# Changing an antibody Fv against a VapC toxin

The target is a type II toxin-antitoxin system VapC family toxin from Luteolibacter sp.

Target sequence: MKYALDTSVVIRLLVGDPLDLAEIALEKIRILNESGCYLWVSDLVVSEAYFALQHHYKISKLEALKALRVFLEAGTILSSGHAAVVLAKGNLASSKPGFVDLLIHSAAIEAQSQLLTCEKSAGKLADVVVLSVK

Starting Fv, with each chain numbered sequentially: VH: EVQLQQSGPELVKPGASVKISCKASGYDIAFGPLNWVKQSHGKSLEWIGNIGLVLGSASYNQKFKGKATLTVDKSSTTAYMELRSLTSEDSAVYYCTRHMGLGQYAAYWGQGTTLTVSS VL: DIVMTQSHKFMSTSVGDRVSITCKASQDARNSLAWYQQKPGQSPKLLIYSTSNRATGVPDRFTGSGSGTDFTFTISSVQAEDLAVYYCQQGEDSTRTFGGGTKLEIK

This is the structural model for those sequences.
Amino acid sequence: MKYALDTSVVIRLLVGDPLDLAEIALEKIRILNESGCYLWVSDLVVSEAYFALQHHYKISKLEALKALRVFLEAGTILSSGHAAVVLAKGNLASSKPGFVDLLIHSAAIEAQSQLLTCEKSAGKLADVVVLSVK
Amino acid sequence: EVQLQQSGPELVKPGASVKISCKASGYDIAFGPLNWVKQSHGKSLEWIGNIGLVLGSASYNQKFKGKATLTVDKSSTTAYMELRSLTSEDSAVYYCTRHMGLGQYAAYWGQGTTLTVSS
Amino acid sequence: DIVMTQSHKFMSTSVGDRVSITCKASQDARNSLAWYQQKPGQSPKLLIYSTSNRATGVPDRFTGSGSGTDFTFTISSVQAEDLAVYYCQQGEDSTRTFGGGTKLEIK
């Protein structure tokens, strides 16, 4: 059986608040994993969690990225997209382009497409056309 | 169910080192760091530091830098705290603790490890 | 570091009384405050987190309130099993400092 996690479940597991709901979520994940179920998250959910950790829960960019990397590298909840590969890169908190821009680029590459962007720093990536006034 | 099981009591001489273990069980150990807390006799609780069980990265309270070293055995989900250059001031009960994920509260506590540093 | 101060080291009460224990932070801790109970010979137990949320299985008689720098833990009707030391702890920054504890003694 296959289960997708939404952002609300991911946030409960990453933050533990409210604690009782987080414990319910963890127990359910444990049972499903022990039963051999396939558990996964999309890049959309990972991106939403990334911003929620920083803006709602006041967690630094560095710590949010580390938590998401740990979450996916634990091997219980699998990335269906590019998030696990992108999060494994070093210095992501200080990189240009940043995490979500790298996910957008990865999706364009998977679709065998050129990426149009206004982000100057993305110009160093393959198959990117940077739009600028200068 | 989350459980934290610590190694037994230690009686050691001044100047020695000791290594205290905390075995984490239950599913939630993959999603947050394991913390260490000191409780001196008749005194309050002090946070020593934490360590991530997946990446092995450690963070320390400035007060305990140089005193404590945190490590993890990823294959057994066991965290270790080494205390070096022991003095009578290091005599305490040491706890490992966790919260769910990145929370900075201690929802789960080990049973404690009593360290006695005595001549 | 955010210093956490519990002004009373000891409090004496009787079964059925209402008791309040206070905790003051040296800097704004917003709503990031926890209360722990430690009974003799036991590990601490989380009772209250995020200032006012009860941890799983904690009875209704335990409540928390406050914000910023001033926080209060209340037992609405003390029971004999509530004999313990109570600690506050800030979760606002990574230093995670604890208060000095308040020992509740029951006559």

All structures and outcomes here are computed, and none has been checked by experiment.

1. What do heavy-chain A30N and F31V do to the starting design, our first template? In CDR-H1, A30 grazes target V70, and F31 rests against target L26 and F71. The pair ranks higher and becomes the template. V31 contacts L14, A67, V70 and F71, while N30 only brushes L26. The smaller valine may settle more easily into this hydrophobic patch, though neither change is tested alone.

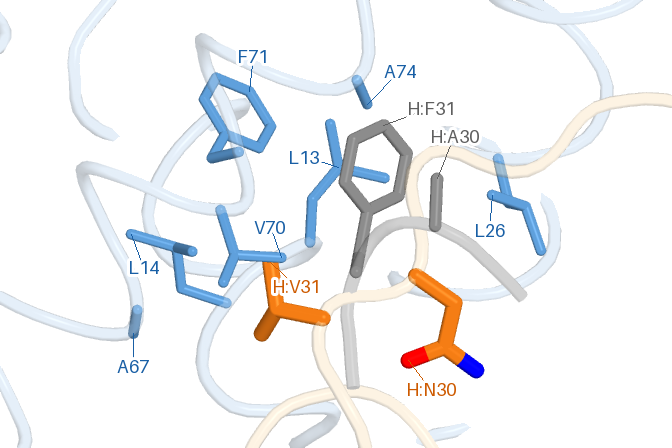
Heavy-chain F31V and A30N with target residues including L14, A67, V70 and F71; close-ups show old side chains in gray, new ones in orange and the target in blue. In every panel, a dashed line is a polar contact in that particular model; only those that persist from model to model count as bonds in the text.

2. What happens with heavy-chain S57E, at a CDR-H2 serine that has no lasting contact with the target? Predicted binding is stronger, and the change is kept. E57 lies against target K66 and forms a salt bridge with it. Glutamate probably supplies the reach and negative charge that serine lacks.

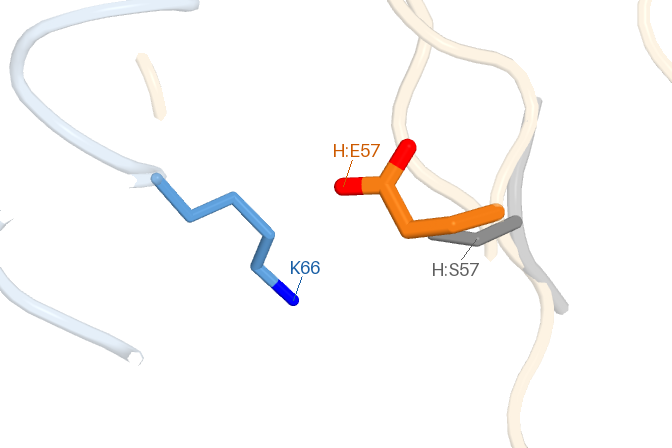
Heavy-chain S57E with target K66.

3. How does heavy-chain Y27H fare with light-chain Y49K and T56L? Y27 lightly touches target L26 and T76. Framework Y49 lies against target D17 and L19, hydrogen bonding to D17 and the L19 backbone, while T56 in CDR-L2 contacts D20 and hydrogen bonds to E23. The variant ranks lower, so the template stays. H27 remains loosely engaged. K49 gains a salt bridge to D17, but the light-chain bonds to L19 and E23 disappear, which may outweigh that gain.

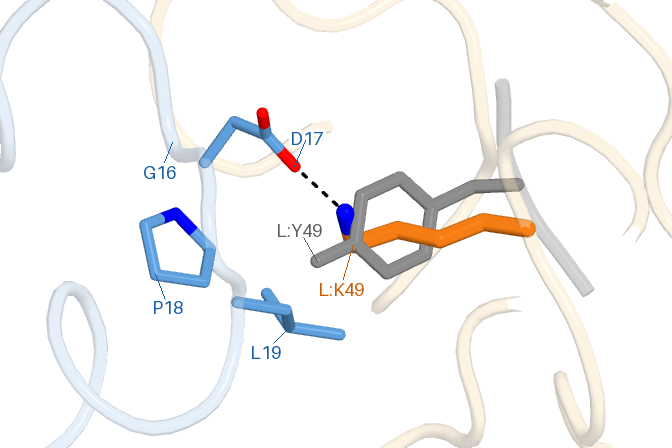
Light-chain Y49K with target G16, D17, P18 and L19.

4. What about heavy-chain D28P, I29L and M100I? D28 has no regular partner, and I29 contacts target L13, L26, I29 and T76. M100, in CDR-H3, meets target L13, G16, L19 and A22. This design is expected to be a stronger binder and takes over as the template. L29 contacts L13, F71, T76 and I77, and P28 skims the surface nearby. I100 reaches E23 and L26 and makes a backbone hydrogen bond with G16, while heavy-chain Y27 gains a bond to the L13 backbone. Better hydrophobic fit and a loop stiffened by proline are both plausible, but the credit cannot be divided.

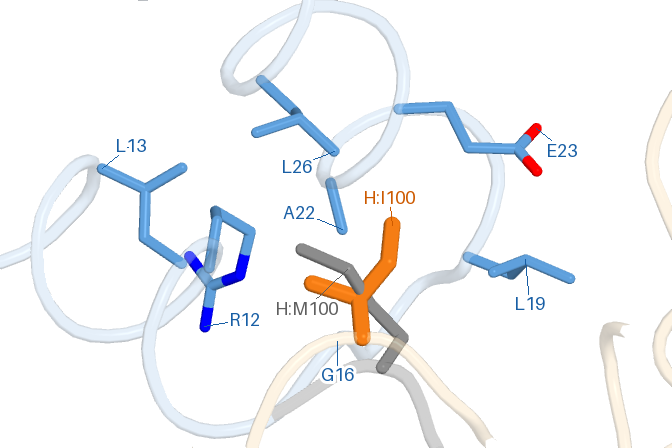
Heavy-chain M100I with target residues including L13, G16, A22, E23 and L26.

5. Heavy-chain G103 in CDR-H3 makes a backbone-to-backbone hydrogen bond with target V15, so what follows from G103S? The change is predicted to be harmful and is dropped. S103 only grazes V15, and heavy-chain Y27 loses its bond to L13. Glycine may permit a backbone shape or close approach that a side chain disturbs.

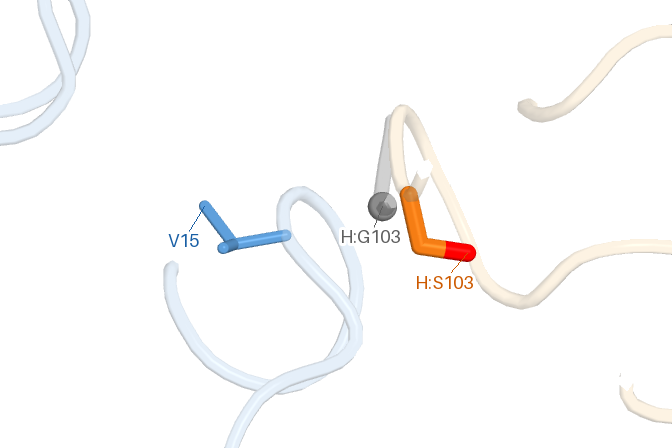
Heavy-chain G103S with target V15.

6. What if heavy-chain G103S comes with light-chain A55F? G103 bonds to target V15, and A55 in CDR-L2 just brushes target L19. Predicted binding is far weaker, and the template stands. F55 presses against L19 and E23. S103 keeps the V15 bond this time, but heavy-chain Y27, L29 and V31 lose contacts with L13, F71 and L14, respectively. The changes may shift how the whole Fv sits.

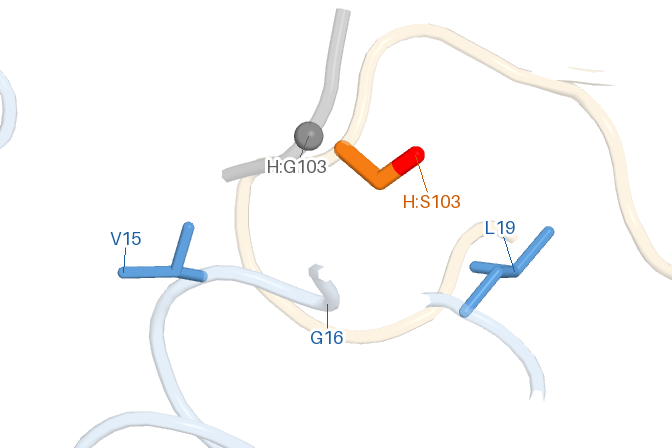
Heavy-chain G103S with target V15, G16 and L19.

7. And light-chain A55F alone, replacing the alanine at the edge of target L19? It ranks far lower and is set aside. F55 again meets L19 and E23, while heavy-chain Y27 loses its L13 bond and V31 loses L14 and A67. The ring alone is enough to do the damage, probably by wedging the Fv away from its fit elsewhere.

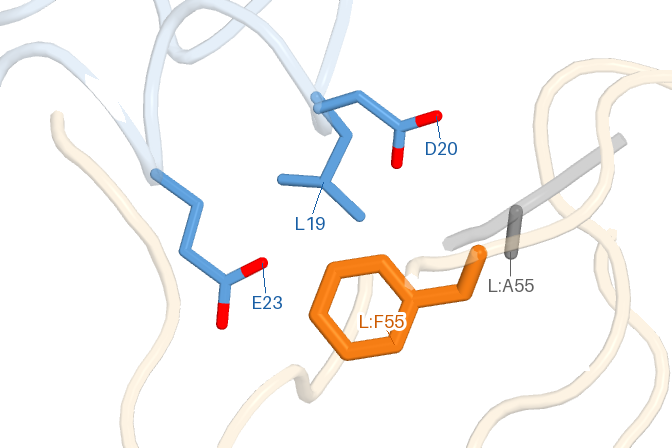
Light-chain A55F with target L19, D20 and E23.

8. What comes of heavy-chain L102F and Y108I with light-chain Y49F? In CDR-H3, L102 contacts target I59 and A67 and bonds backbone to backbone with L14, while Y108 hydrogen bonds to E23. Y49 rests on target L19 and bonds to its backbone. The variant is expected to be a far weaker binder and is discarded. It cannot be placed reliably on the target, so its contacts are unknown. Losing both tyrosine hydroxyls or crowding position 102 could be responsible.

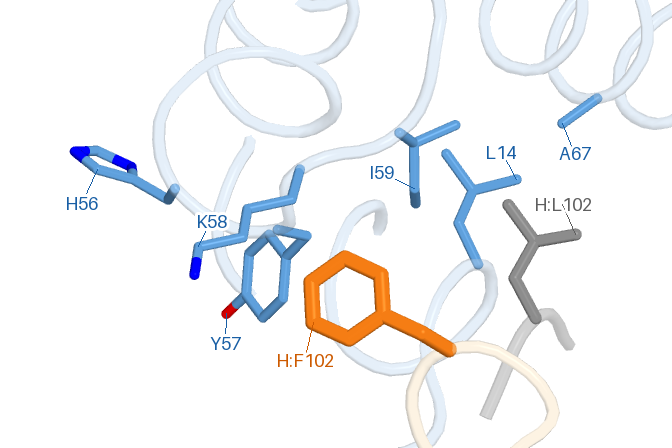
Heavy-chain L102F, laid onto the earlier design's pose, with target residues including L14, I59 and A67.

9. How do heavy-chain V54A and L55D affect CDR-H2? Both old residues touch target V70, and L55 also lies against target K66. The pair is predicted to be helpful and forms the new template. A54 still contacts V70, and D55 joins heavy-chain E57 in making a salt bridge with K66. An acid probably suits the lysine better than leucine does, although V54A may contribute too.

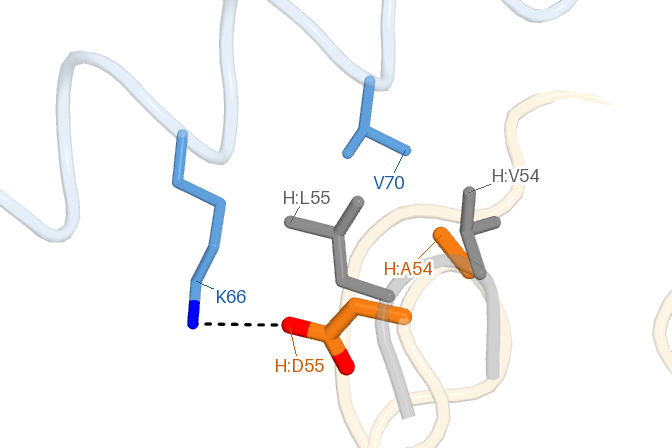
Heavy-chain L55D and V54A with target K66 and V70.

10. How does heavy-chain G103S fare on this template, where G103 still bonds to the backbone of target V15? It ranks far lower and is not kept. The V15 bond fades to a light touch, and heavy-chain Y27 and I100 lose their contacts with L13. As in step 5, even a small side chain seems to unsettle the neighboring interface.

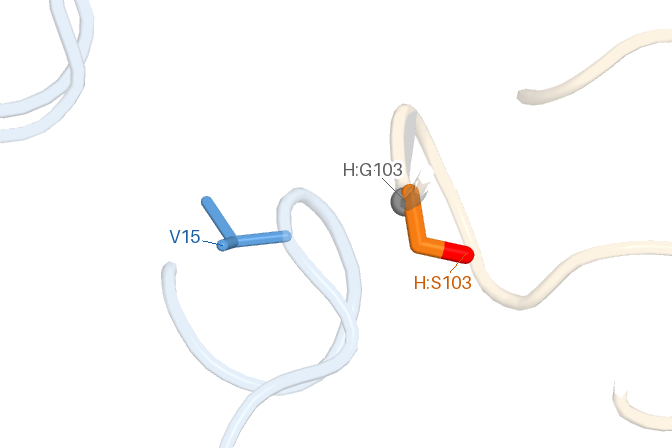
Heavy-chain G103S with target V15.

11. What is the effect of heavy-chain L29I and V31I? L29 contacts target L13, F71, T76 and I77, while V31 contacts L14, A67, V70 and F71. Predicted binding is weaker, leaving the template unchanged. I29 picks up A74 but gives up L13 and I77, and I31 loses L14 and A67. All these side chains are hydrophobic, so their shape likely matters, though the two effects cannot be separated.

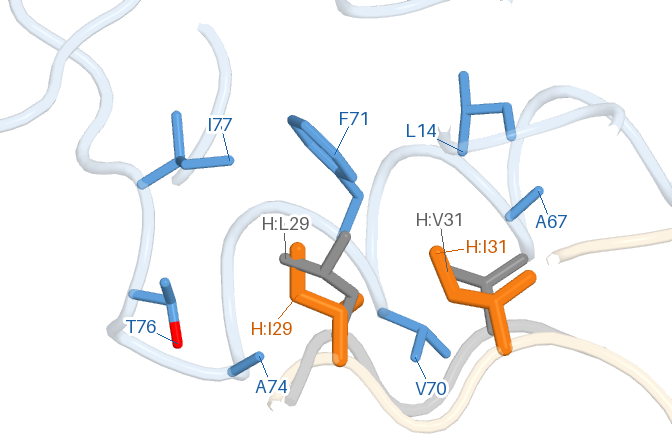
Heavy-chain L29I and V31I with target residues including L14, A67, F71 and I77.

12. What do light-chain N53S and D93G bring? N53 in CDR-L2 grazes target D17, and D93 in CDR-L3 has no persistent contact. The pair ranks about the same and is not carried forward. Neither new residue engages the target, suggesting that little depends on the touch at D17.

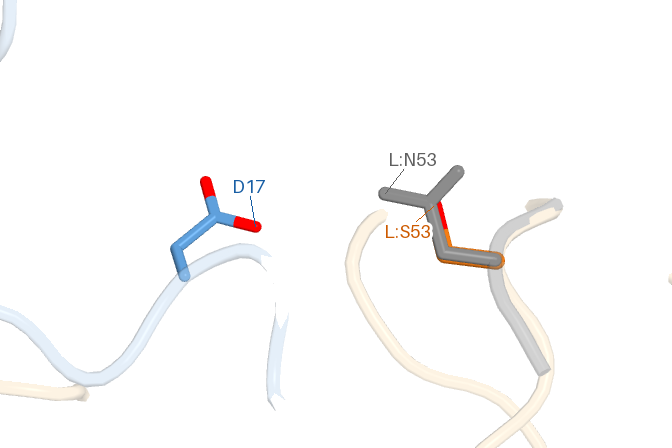
Light-chain N53S with target D17.

13. Consider heavy-chain A58T in CDR-H2 and light-chain S94E in CDR-L3, where neither old residue holds the target: what happens? The changes are predicted to be harmless but offer no gain, so the template remains. Neither finds a partner. Unlike the glutamate of step 2, E94 apparently has no positive target residue within reach.

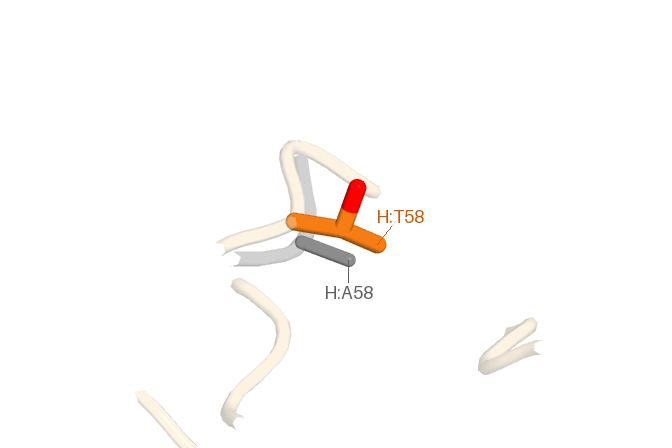
Heavy-chain A58T, with no target residue near enough to draw.

14. What results from heavy-chain G52D with G103S? G52 in CDR-H2 makes no regular contact, while G103 has its backbone bond to target V15. A far weaker binder is expected, and both changes are dropped. D52 forms a salt bridge with target K66, but the V15 bond and the heavy-chain Y27 bond to L13 are lost. Step 10 suggests that G103S could explain the fall, leaving the value of D52 unknown.

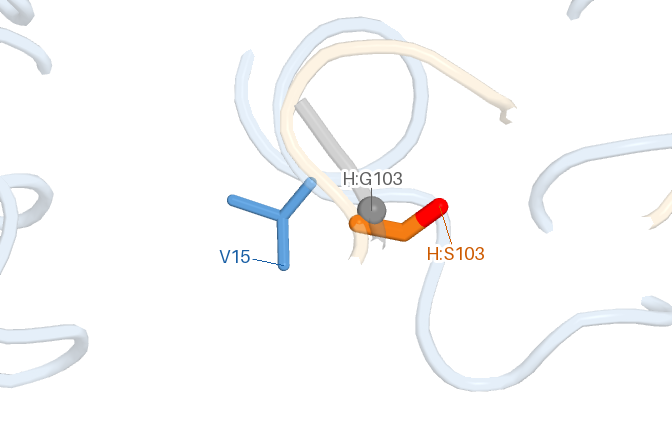
Heavy-chain G103S with target V15.

15. What does light-chain R30Y do at a CDR-L1 position with no stable target contact? Predicted binding is about the same, and the template is retained. Y30 finds no partner either, so this position seems to lie outside the interface.

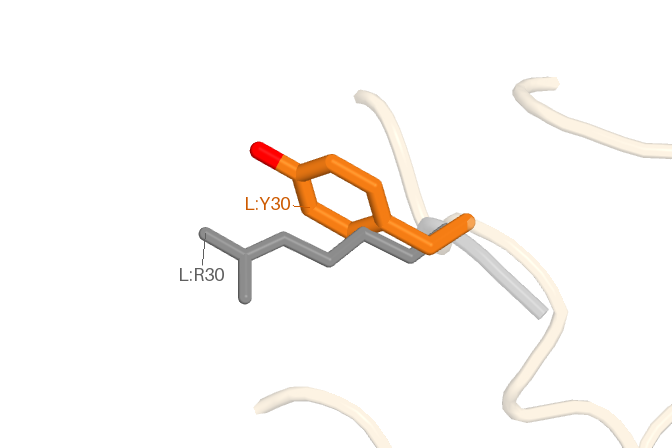
Light-chain R30Y, with no target residue near enough to draw.

16. How do heavy-chain D55E and G101Y compare with the template? D55 has a salt bridge to target K66, and G101 in CDR-H3 lightly touches target L13 and L14. The pair ranks lower and is not adopted. E55 keeps the salt bridge. Y101 contacts L14, A67, V70 and F71 and bonds to the A67 backbone, but heavy-chain V31 loses L14 and A67, and L29 loses L13. The tyrosine may be competing for a patch that CDR-H1 already fills, though an effect of D55E cannot be excluded.

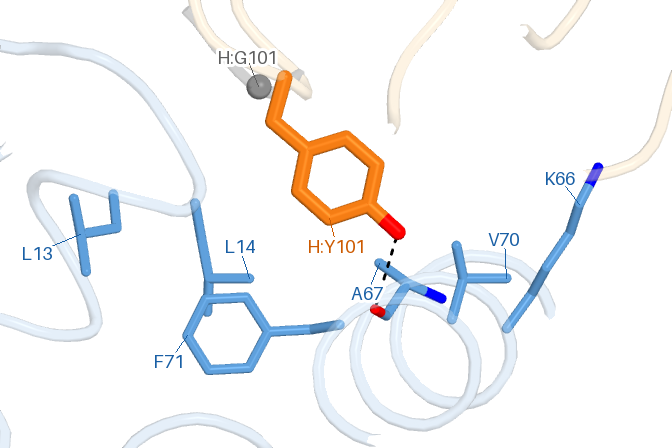
Heavy-chain G101Y with target residues including L14, A67, V70 and F71.

17. What happens with heavy-chain G103A and A107I in CDR-H3? G103 bonds to the backbone of target V15, and A107 rests against target L19. Together they are predicted to be very harmful, and neither is kept. I107 still contacts L19, but A103 only brushes V15, and heavy-chain Y27 and Y108 lose their bonds to L13 and E23. This fits a need for glycine at 103, although bulk at 107 may add to the loss.

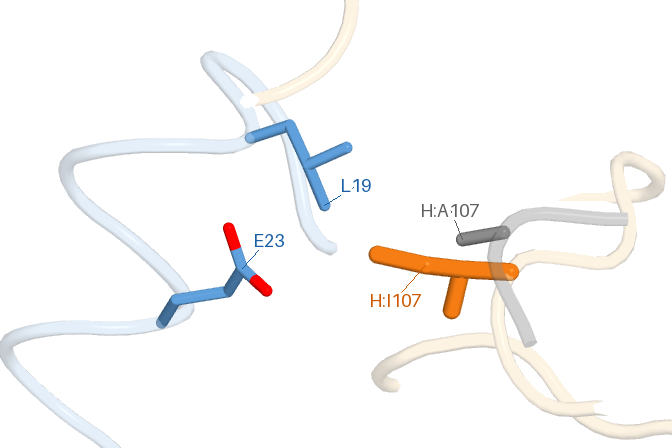
Heavy-chain A107I with target L19 and E23.

The best design is the template from step 9, which ranks far higher than the start and has a confidently predicted interface. It carries heavy-chain D28P, I29L, A30N, F31V, V54A, L55D, S57E and M100I, with the light chain unchanged.

Final Fv: VH: EVQLQQSGPELVKPGASVKISCKASGYPLNVGPLNWVKQSHGKSLEWIGNIGLADGEASYNQKFKGKATLTVDKSSTTAYMELRSLTSEDSAVYYCTRHIGLGQYAAYWGQGTTLTVSS VL: DIVMTQSHKFMSTSVGDRVSITCKASQDARNSLAWYQQKPGQSPKLLIYSTSNRATGVPDRFTGSGSGTDFTFTISSVQAEDLAVYYCQQGEDSTRTFGGGTKLEIK

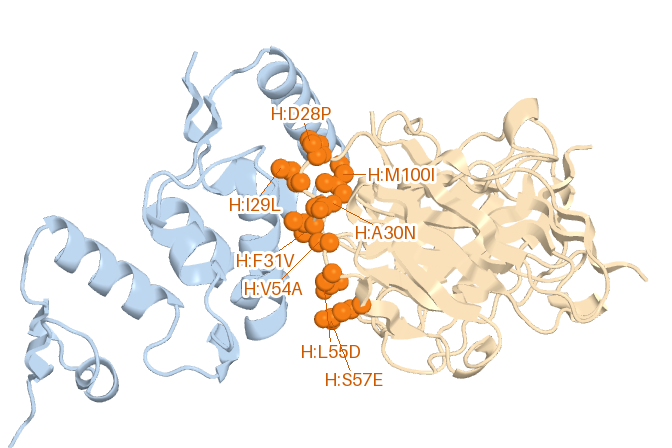
The whole final complex, with the target in pale blue, the binder in pale orange and side chains that differ from the start as orange spheres.

For this target, the predictions favor aliphatic side chains of well-matched shape on the hydrophobic surface around L13, L14, L26, A67, V70 and F71, supplied by heavy-chain L29, V31, I100 and L102. Beside target K66 they favor acids: heavy-chain E57, tested alone, and D55, introduced with A54.

The favored design also keeps hydrogen bonds to the target backbone from L13 to G16, through heavy-chain Y27, L102, G103 and H99. Heavy-chain Y108 and light-chain T56 offer hydroxyls to target E23, and light-chain Y49 bonds to the L19 backbone.

The clearest things to avoid are replacing heavy-chain G103 and putting a large ring at light-chain 55. Bulk at heavy-chain 101, 102 or 107 and loss of those hydroxyls are also suspect, but appear only alongside other changes. Swaps at light-chain 30, 53, 93 and 94 and heavy-chain 58 make little predicted difference, and a new contact is a poor bargain when it displaces established ones.